# Fitting a minibinder to a MEKHLA domain

A tryptophan sits among the strands of our target, a MEKHLA domain-containing protein from Caenibius tardaugens, offering its broad ring to a binding partner. Here that partner is a 67-residue minibinder.

Target sequence: MVILAHGTEPDPIFFYANRTALTLFEIAAEDLIRMPSRLSAEPMERDERSLFLRAVAERNHISDYSGIRISRAGNRFRIAQATVWNLLDAGGTIHGQAACFGQWTPLERTP

Starting binder: QREFELDGVRFTVSAEDGILIERVPASFPRLSERRKRRILRRGLDAADELLDEGVKFTARMEIVPLQ

A model of the two together, with the target as the first chain:
């Protein structure tokens, strides 16, 4: 199971990844915590991802998310059945968003 | 339920009715961003440990205050 989280900056930066996530994204922990999370998404999907994350912010969680992600090395894969949720306090302040997923499919290069 | 303390701040992580819950004190929003990030990371590590123990992750994690 992959677990990732980013903060609340205008261009949120990752602050957490478990070992499975670091392996999948082919990135060291010290590099991941400097990386804007949008760079892990397929460039053409980044606007759609932004709208989705805003919907999560309003609804506190969404499951069954899918999309195309990119490793540090440029390998593309489709994630499926991802859950994204807000990291909320009791006053309703969001301190970040986290995602988890256990299912992904590598995308083939064009023949 | 797992209990933790980091830099004098006590918090818990549990799985209840299929939901992973991290509970932090009411002072949490006033902590420095560095301290908040450390607490959130520790909570996500605890979630990861629960998944490794076979807990099904069918719900969301939320941060709620301790009473």
């Amino acid at each position: 199971m992959v677990i990732l989280a980013h903060g609340t900056e205008p261009d949120p930066i990752f602050f957490y990844a478990n070992r499975t996530a670091l392996t999948l994204f082919e990135i060291a922990a010290e590099d991941l915590i400097r990386m804007p999370s949008r760079l892990s998404a397929e460039p053409m999907e980044r606007d759609e991802r932004s709208l989705f994350l805003r919907a999560v912010a309003e609804r506190n969680h969404i499951s069954d998310y899918s999309g195309i992600r990119i490793s540090r090395a440029g390998n593309r894969f489709r994630i499926a059945q991802a859950t994204v949720w807000n990291l909320l306090d009791a006053g309703g302040t969001i301190h970040g968003q986290a995602a988890c997923f256990g299912q992904w499919t590598p995308l083939e290069r064009t023949p | 339920q797992r209990e933790f303390e980091l830099d004098g701040v006590r918090f818990t992580v549990s799985a209840e009715d299929g939901i992973l819950i991290e509970r932090v004190p009411a002072s949490f929003p006033r902590l420095s961003e560095r301290r908040k990030r450390r607490i959130l990371r520790r909570g996500l590590d605890a979630a990861d440990e629960l998944l490794d123990e076979g807990v099904k992750f069918t719900a969301r994690m939320e941060i709620v205050p301790l009473q």

At the start, the binder's helix lies across target F15 and Y16, a loop meets the tryptophan, target W85, and a strand runs beside target L87 and L88. Each candidate makes substitutions in the baseline, the best binder so far. All structures and effects on binding come from computation, not experiment.

## The helix and its flanks

Q: The first candidate changes R to V at position 37, L to F at 40, L to A at 44 and I to M at 63. The original helix residues touch target E9, F15 and Y16, while binder I63 meets target L87 and L88. Is binding weaker or stronger?

A: Much weaker, the prediction says, with no reliable placement on the target. Losing the salt bridge to target E9 and shrinking binder L44 may both contribute.

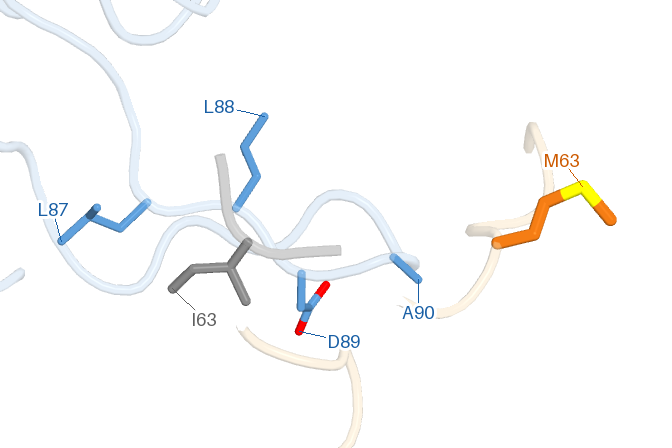
I to M at 63, overlaid on the earlier pose, with the old side chain gray, the new one orange and target L87, L88, D89 and A90 blue. Throughout, dashed lines are the polar contacts of just the one model drawn; the discussion ignores those that don't recur across predictions.

Q: What is L to W at position 40, L to V at 44, L to Y at 51 and M to L at 61 likely to do? The outgoing residues cover target M1, I3, F15, Y16 and W85.

A: Sharply diminish predicted binding, leaving the complex uncertain. The replacements are all largely hydrophobic, so shape probably matters too.

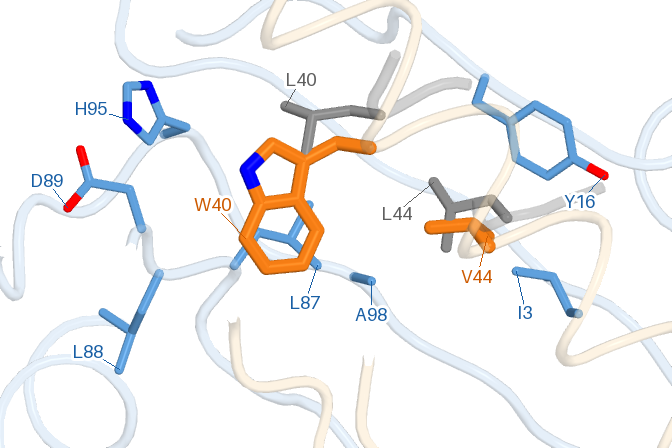
L to V at 44 and L to W at 40, with target I3, Y16, L87 and H95.

Q: Would I regret ordering D to L at position 48 with L to R at 51? Binder D48 hydrogen-bonds to target N18, and binder L51 rests against target M1 and I3.

A: Probably; modelled binding gets worse, and no dependable arrangement emerges. Leucine cannot keep that hydrogen bond, and arginine may suit the nonpolar patch poorly.

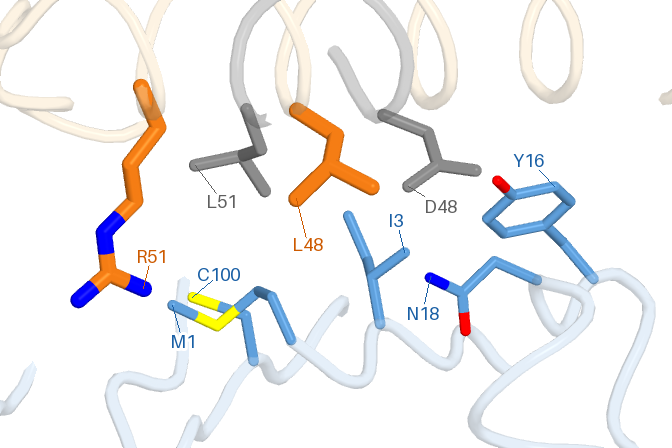
D to L at 48 and L to R at 51, with target M1, I3 and N18.

Q: Take R to H at position 37, A to M at 47 and E to K at 62. Binder R37 contacts target E9 and F15, while the other two only graze target I3, W85 and L88. Weaker or stronger?

A: Stronger, by the prediction, and this becomes the baseline. Binder H37 keeps target F15 but loses the salt bridge, and binder K62 just brushes target L88. Binder M47 reaches target I3 and W85, plausibly filling space that alanine leaves empty, though its share of the gain is unknown.

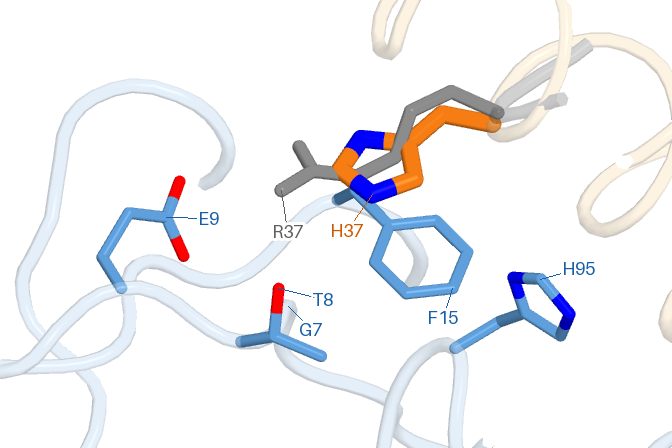
R to H at 37, with target E9, F15 and H95.

Q: What should we expect from L to N at position 44, D to A at 45 and R to Y at 60? The leucine lies against target F15 and Y16; the others hydrogen-bond to target Y16 and H61, respectively.

A: A large fall in computed binding, without a trustworthy structure. A polar amide is probably a poor replacement for leucine against aromatic rings, and alanine's side chain cannot hydrogen-bond.

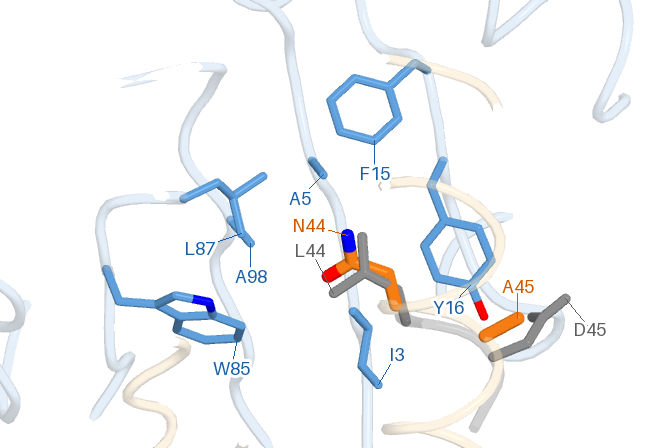
L to N at 44 and D to A at 45, with target F15, Y16 and W85.

Q: Is H to L at position 37, L to S at 40 and D to F at 45 an order I'd regret? The first two positions touch target F15, and the third bonds to target Y16.

A: Probably; predicted binding is far worse and the placement unclear. Serine offers less nonpolar surface, and phenylalanine lacks aspartate's hydrogen-bonding oxygens, so either could be responsible.

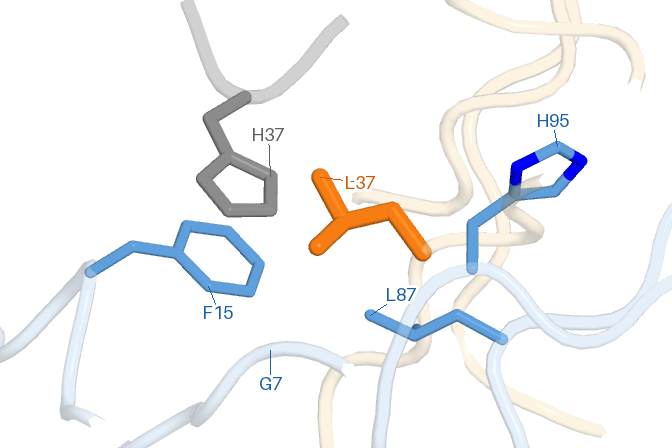
H to L at 37, overlaid on the earlier pose, with target F15 and H95.

## The loop, the strand and the helix's middle

Q: Binder F57 and T58 have no consistent target contact in this baseline. Does F to L at position 57 with T to E at 58 weaken or strengthen binding?

A: It strengthens modelled binding, and both substitutions stay. Neither new residue holds the target steadily. Binder A59 gains target C100, while binder M61 loses its packing with target W85 and binder I63 its backbone bond to target L88. The loop may resettle, but the contacts don't clearly explain the gain.

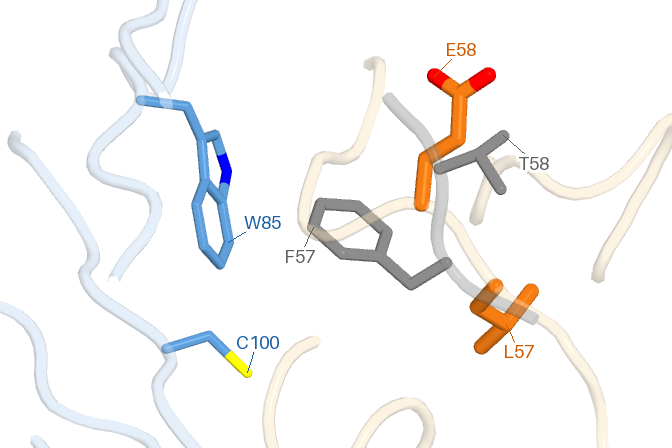
F to L at 57 and T to E at 58, with target W85 and C100.

Q: What is R to K at position 60 with I to G at 63 likely to do? The arginine leans on target H61 and W85. The isoleucine lies along target L87, L88 and D89, its backbone bonded to target A90.

A: Greatly diminish predicted binding. Neither replacement keeps a stable contact, and the binder shifts, bringing its L20 and I21 against target L88. Flexible glycine may loosen the strand, and lysine lacks arginine's flat tip for lying against rings.

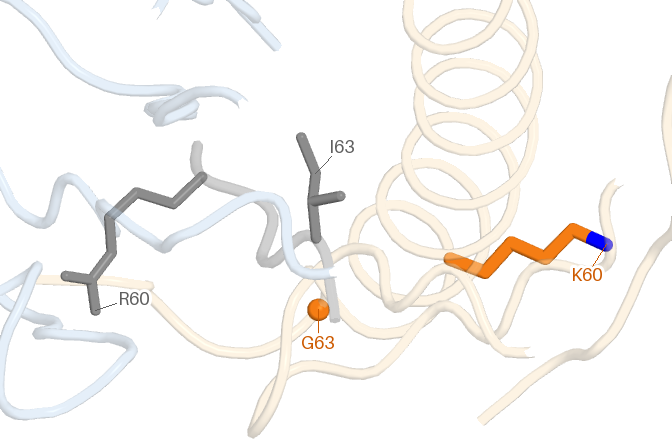
I to G at 63 and R to K at 60, with the old binder overlaid on the new pose.

Q: Would I regret L to G at position 44, D to F at 45 and A to N at 59? The helix pair covers target F15 and Y16, and the alanine meets target T83, W85 and C100.

A: Probably; computed binding drops steeply, with no convincing fit. Glycine removes a side chain and tends to destabilize helices, though any of the three could hurt.

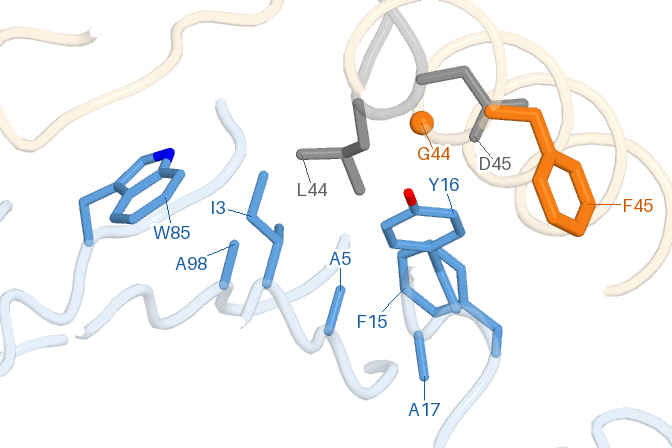
L to G at 44 and D to F at 45, with target F15, Y16 and W85.

Q: Binder R41 and L44 both touch target F15 and Y16, and the arginine hydrogen-bonds to that phenylalanine's backbone. Is R to F at position 41 with L to M at 44 weaker or stronger?

A: Weaker, in the model. Binder F41 keeps only target Y16, while binder M44 meets target Y16, W85 and A98. Letting go of target F15, hydrogen bond included, is a likely cost.

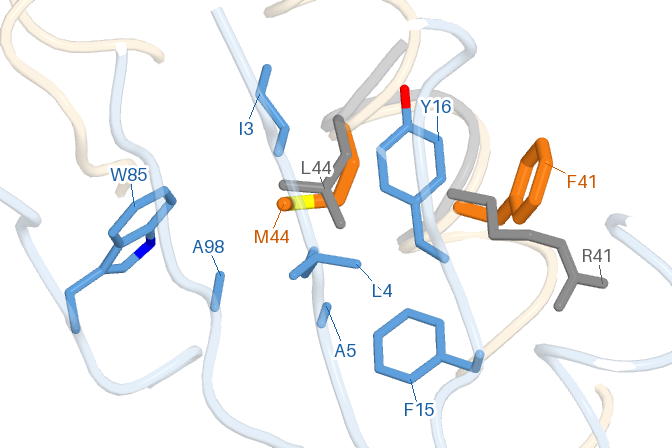
L to M at 44 and R to F at 41, with target F15, Y16, W85 and A98.

Q: How might binding respond to E to L at position 22, A to P at 59, K to V at 62 and V to R at 64? Only the alanine has steady contacts, with target T83, W85 and C100.

A: It is predicted to improve, and all four enter the baseline. Binder P59 keeps just target C100, but binder L44, M47 and L51 gain target W85, C100 and M1, respectively. Binder M61 loses target L87, and the backbone bond to target A90 goes. Proline may stiffen the loop helpfully, though its effect isn't isolated.

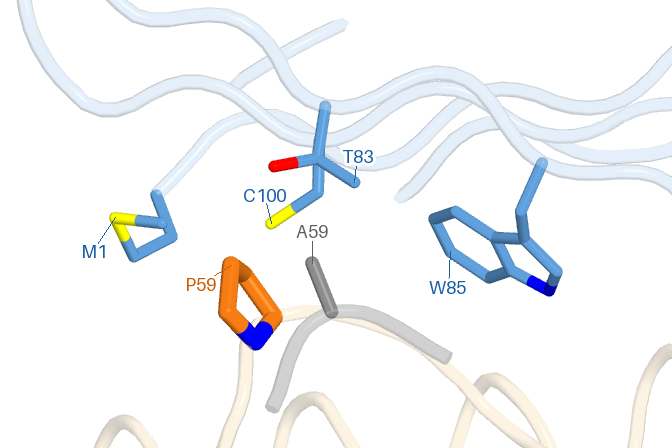
A to P at 59, with target T83, W85 and C100.

## The rim and the aromatic centre

Q: Would I regret ordering Q to M at position 1, E to V at 3 and E to R at 33? The first two have no regular target partner, and binder E33 only skims target T8.

A: No, expected binding improves, and all three carry forward. Binder R33 forms a salt bridge with target E9, while the other two remain unengaged. Replacing a negative charge with a positive one near a glutamate is the likeliest explanation.

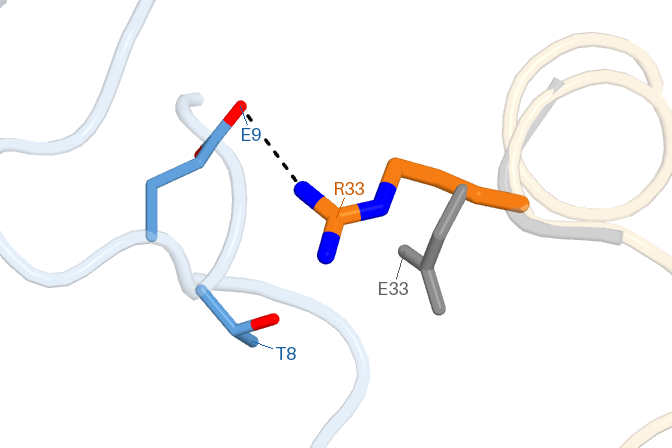
E to R at 33, with target T8 and E9.

Q: Consider H to F at position 37, L to E at 44, D to N at 45 and D to A at 48. Together, the current residues contact target I3, F15, Y16, N18 and W85. Weaker or stronger?

A: Far weaker, as computed, with no credible docking. Burying a charge between target Y16 and W85 is probably costly, as is losing the bond to target N18.

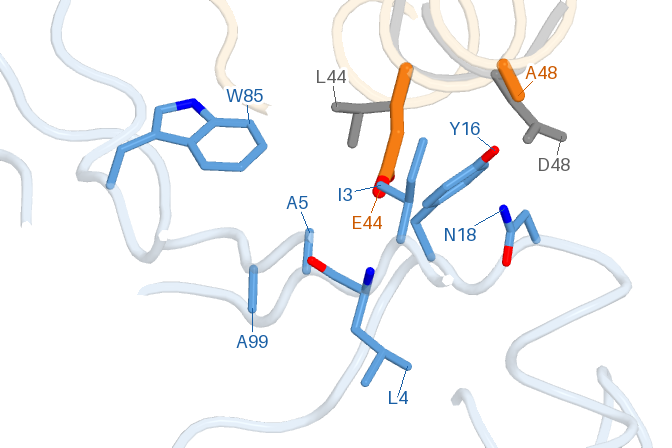
L to E at 44 and D to A at 48, overlaid on the earlier pose, with target Y16, N18 and W85.

Q: What is F to M at position 28 with R to A at 60 likely to do? The phenylalanine touches target H95, and the arginine spans target H61, T83 and W85.

A: Diminish predicted binding. Binder M28 hardly reaches target H95, which also loses its hydrogen bond from binder K36. Binder A60 retains only target W85. Thinner coverage at both spots probably explains the decline.

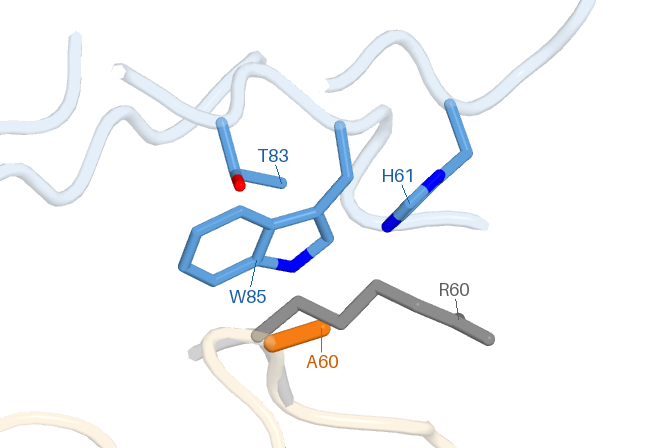
R to A at 60, with target H61, T83 and W85.

Q: Is A to R at position 26, R to L at 33 and L to F at 44 something I'd regret? The alanine has no steady contact, the arginine pairs with target E9, and the leucine meets target Y16 and W85.

A: Not really; modelled binding is about unchanged, so the baseline stays. Binder R26 and L33 make no lasting contact, but binder F44 spreads across target I3, A5, F15, Y16, W85, L87 and A98. That packing may offset the lost salt bridge.

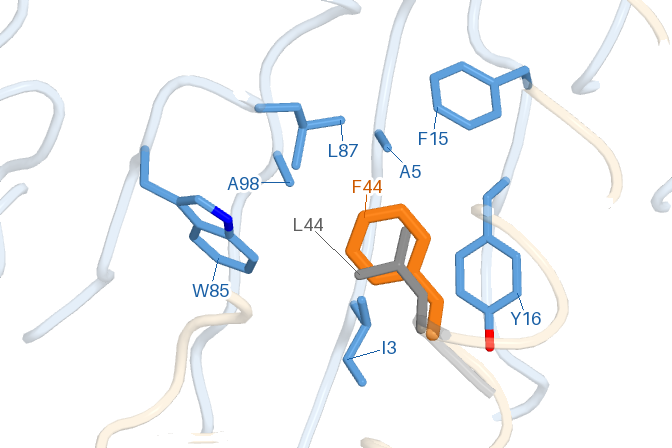
L to F at 44, with target I3, F15, Y16, W85 and L87.

Q: Does R to K at position 41, L to A at 44 and P to N at 59 weaken or strengthen binding? The helix residues engage target F15, Y16 and W85, and the proline touches target C100.

A: It greatly weakens predicted binding, leaving the binder's placement in doubt. Alanine may leave a hollow beside the rings, consistent with other candidates that shrink position 44.

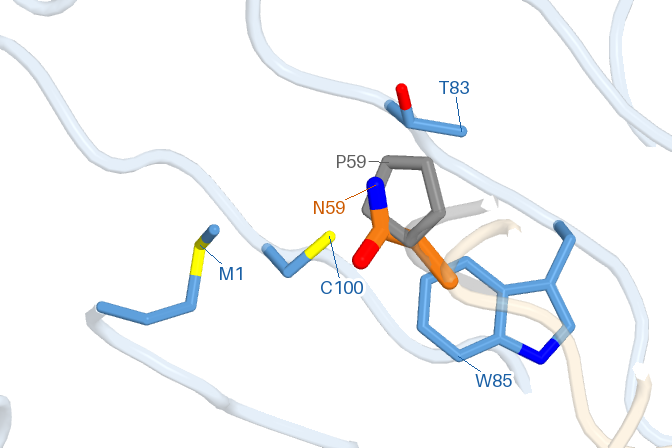
P to N at 59, with target T83, W85 and C100.

Q: What should L to I at position 40, R to I at 41 and M to R at 47 do? The first two positions cover target F15 and Y16, and the methionine lies against target I3, W85 and C100.

A: Sharply reduce computed binding. Both isoleucines still touch target F15, but the hydrogen bond to its backbone disappears. Binder R47 only grazes target M1, I3 and C100, suggesting that charge fits this nonpolar patch poorly.

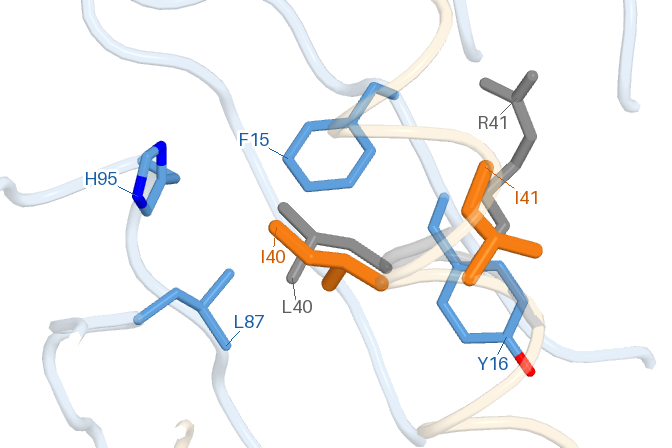
L to I at 40 and R to I at 41, with target F15, Y16, L87 and H95.

## The whole interface

The best design is the baseline that introduces binder M1, V3 and R33. It also carries L22, H37, M47, L57, E58, P59, V62 and R64, and is predicted to bind far better than the start.

Final binder: MRVFELDGVRFTVSAEDGILILRVPASFPRLSRRRKHRILRRGLDAMDELLDEGVKLEPRMVIRPLQ

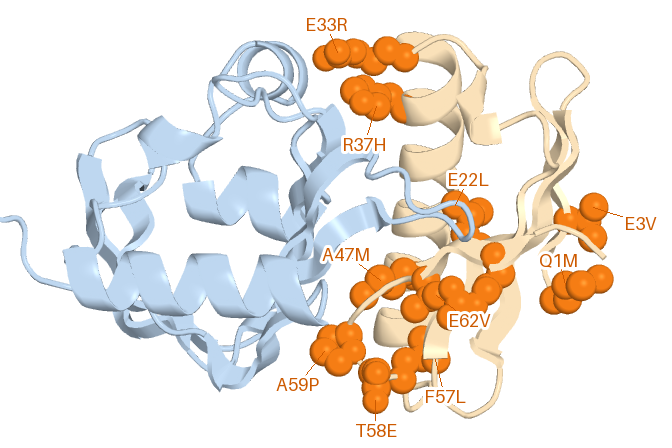
The final complex, with the target pale blue, the binder pale orange and side chains that differ from the start as orange spheres.

Because the substitutions come in groups, each position's preferences are inferences. The predictions favor a hydrophobic helix face: leucine at binder position 40 against target F15, leucine or perhaps phenylalanine at 44 against target Y16 and W85, and methionine at 47 over target I3, W85 and C100.

Around that face, they favor matched polar partners: binder R33 for target E9, binder K36 for target H95, binder R41 for the target F15 backbone, and binder D45 and D48 for target Y16 and N18. Beyond the helix, they favor a ring at binder position 28, compact alanine or proline at 59, a long arginine at 60 and isoleucine at 63.

They disfavor candidates with a small, polar or charged residue at binder position 44, arginine at 47 or 51, or glycine at 63, and those that trade away the hydrogen-bonding side chains at 41, 45 and 48.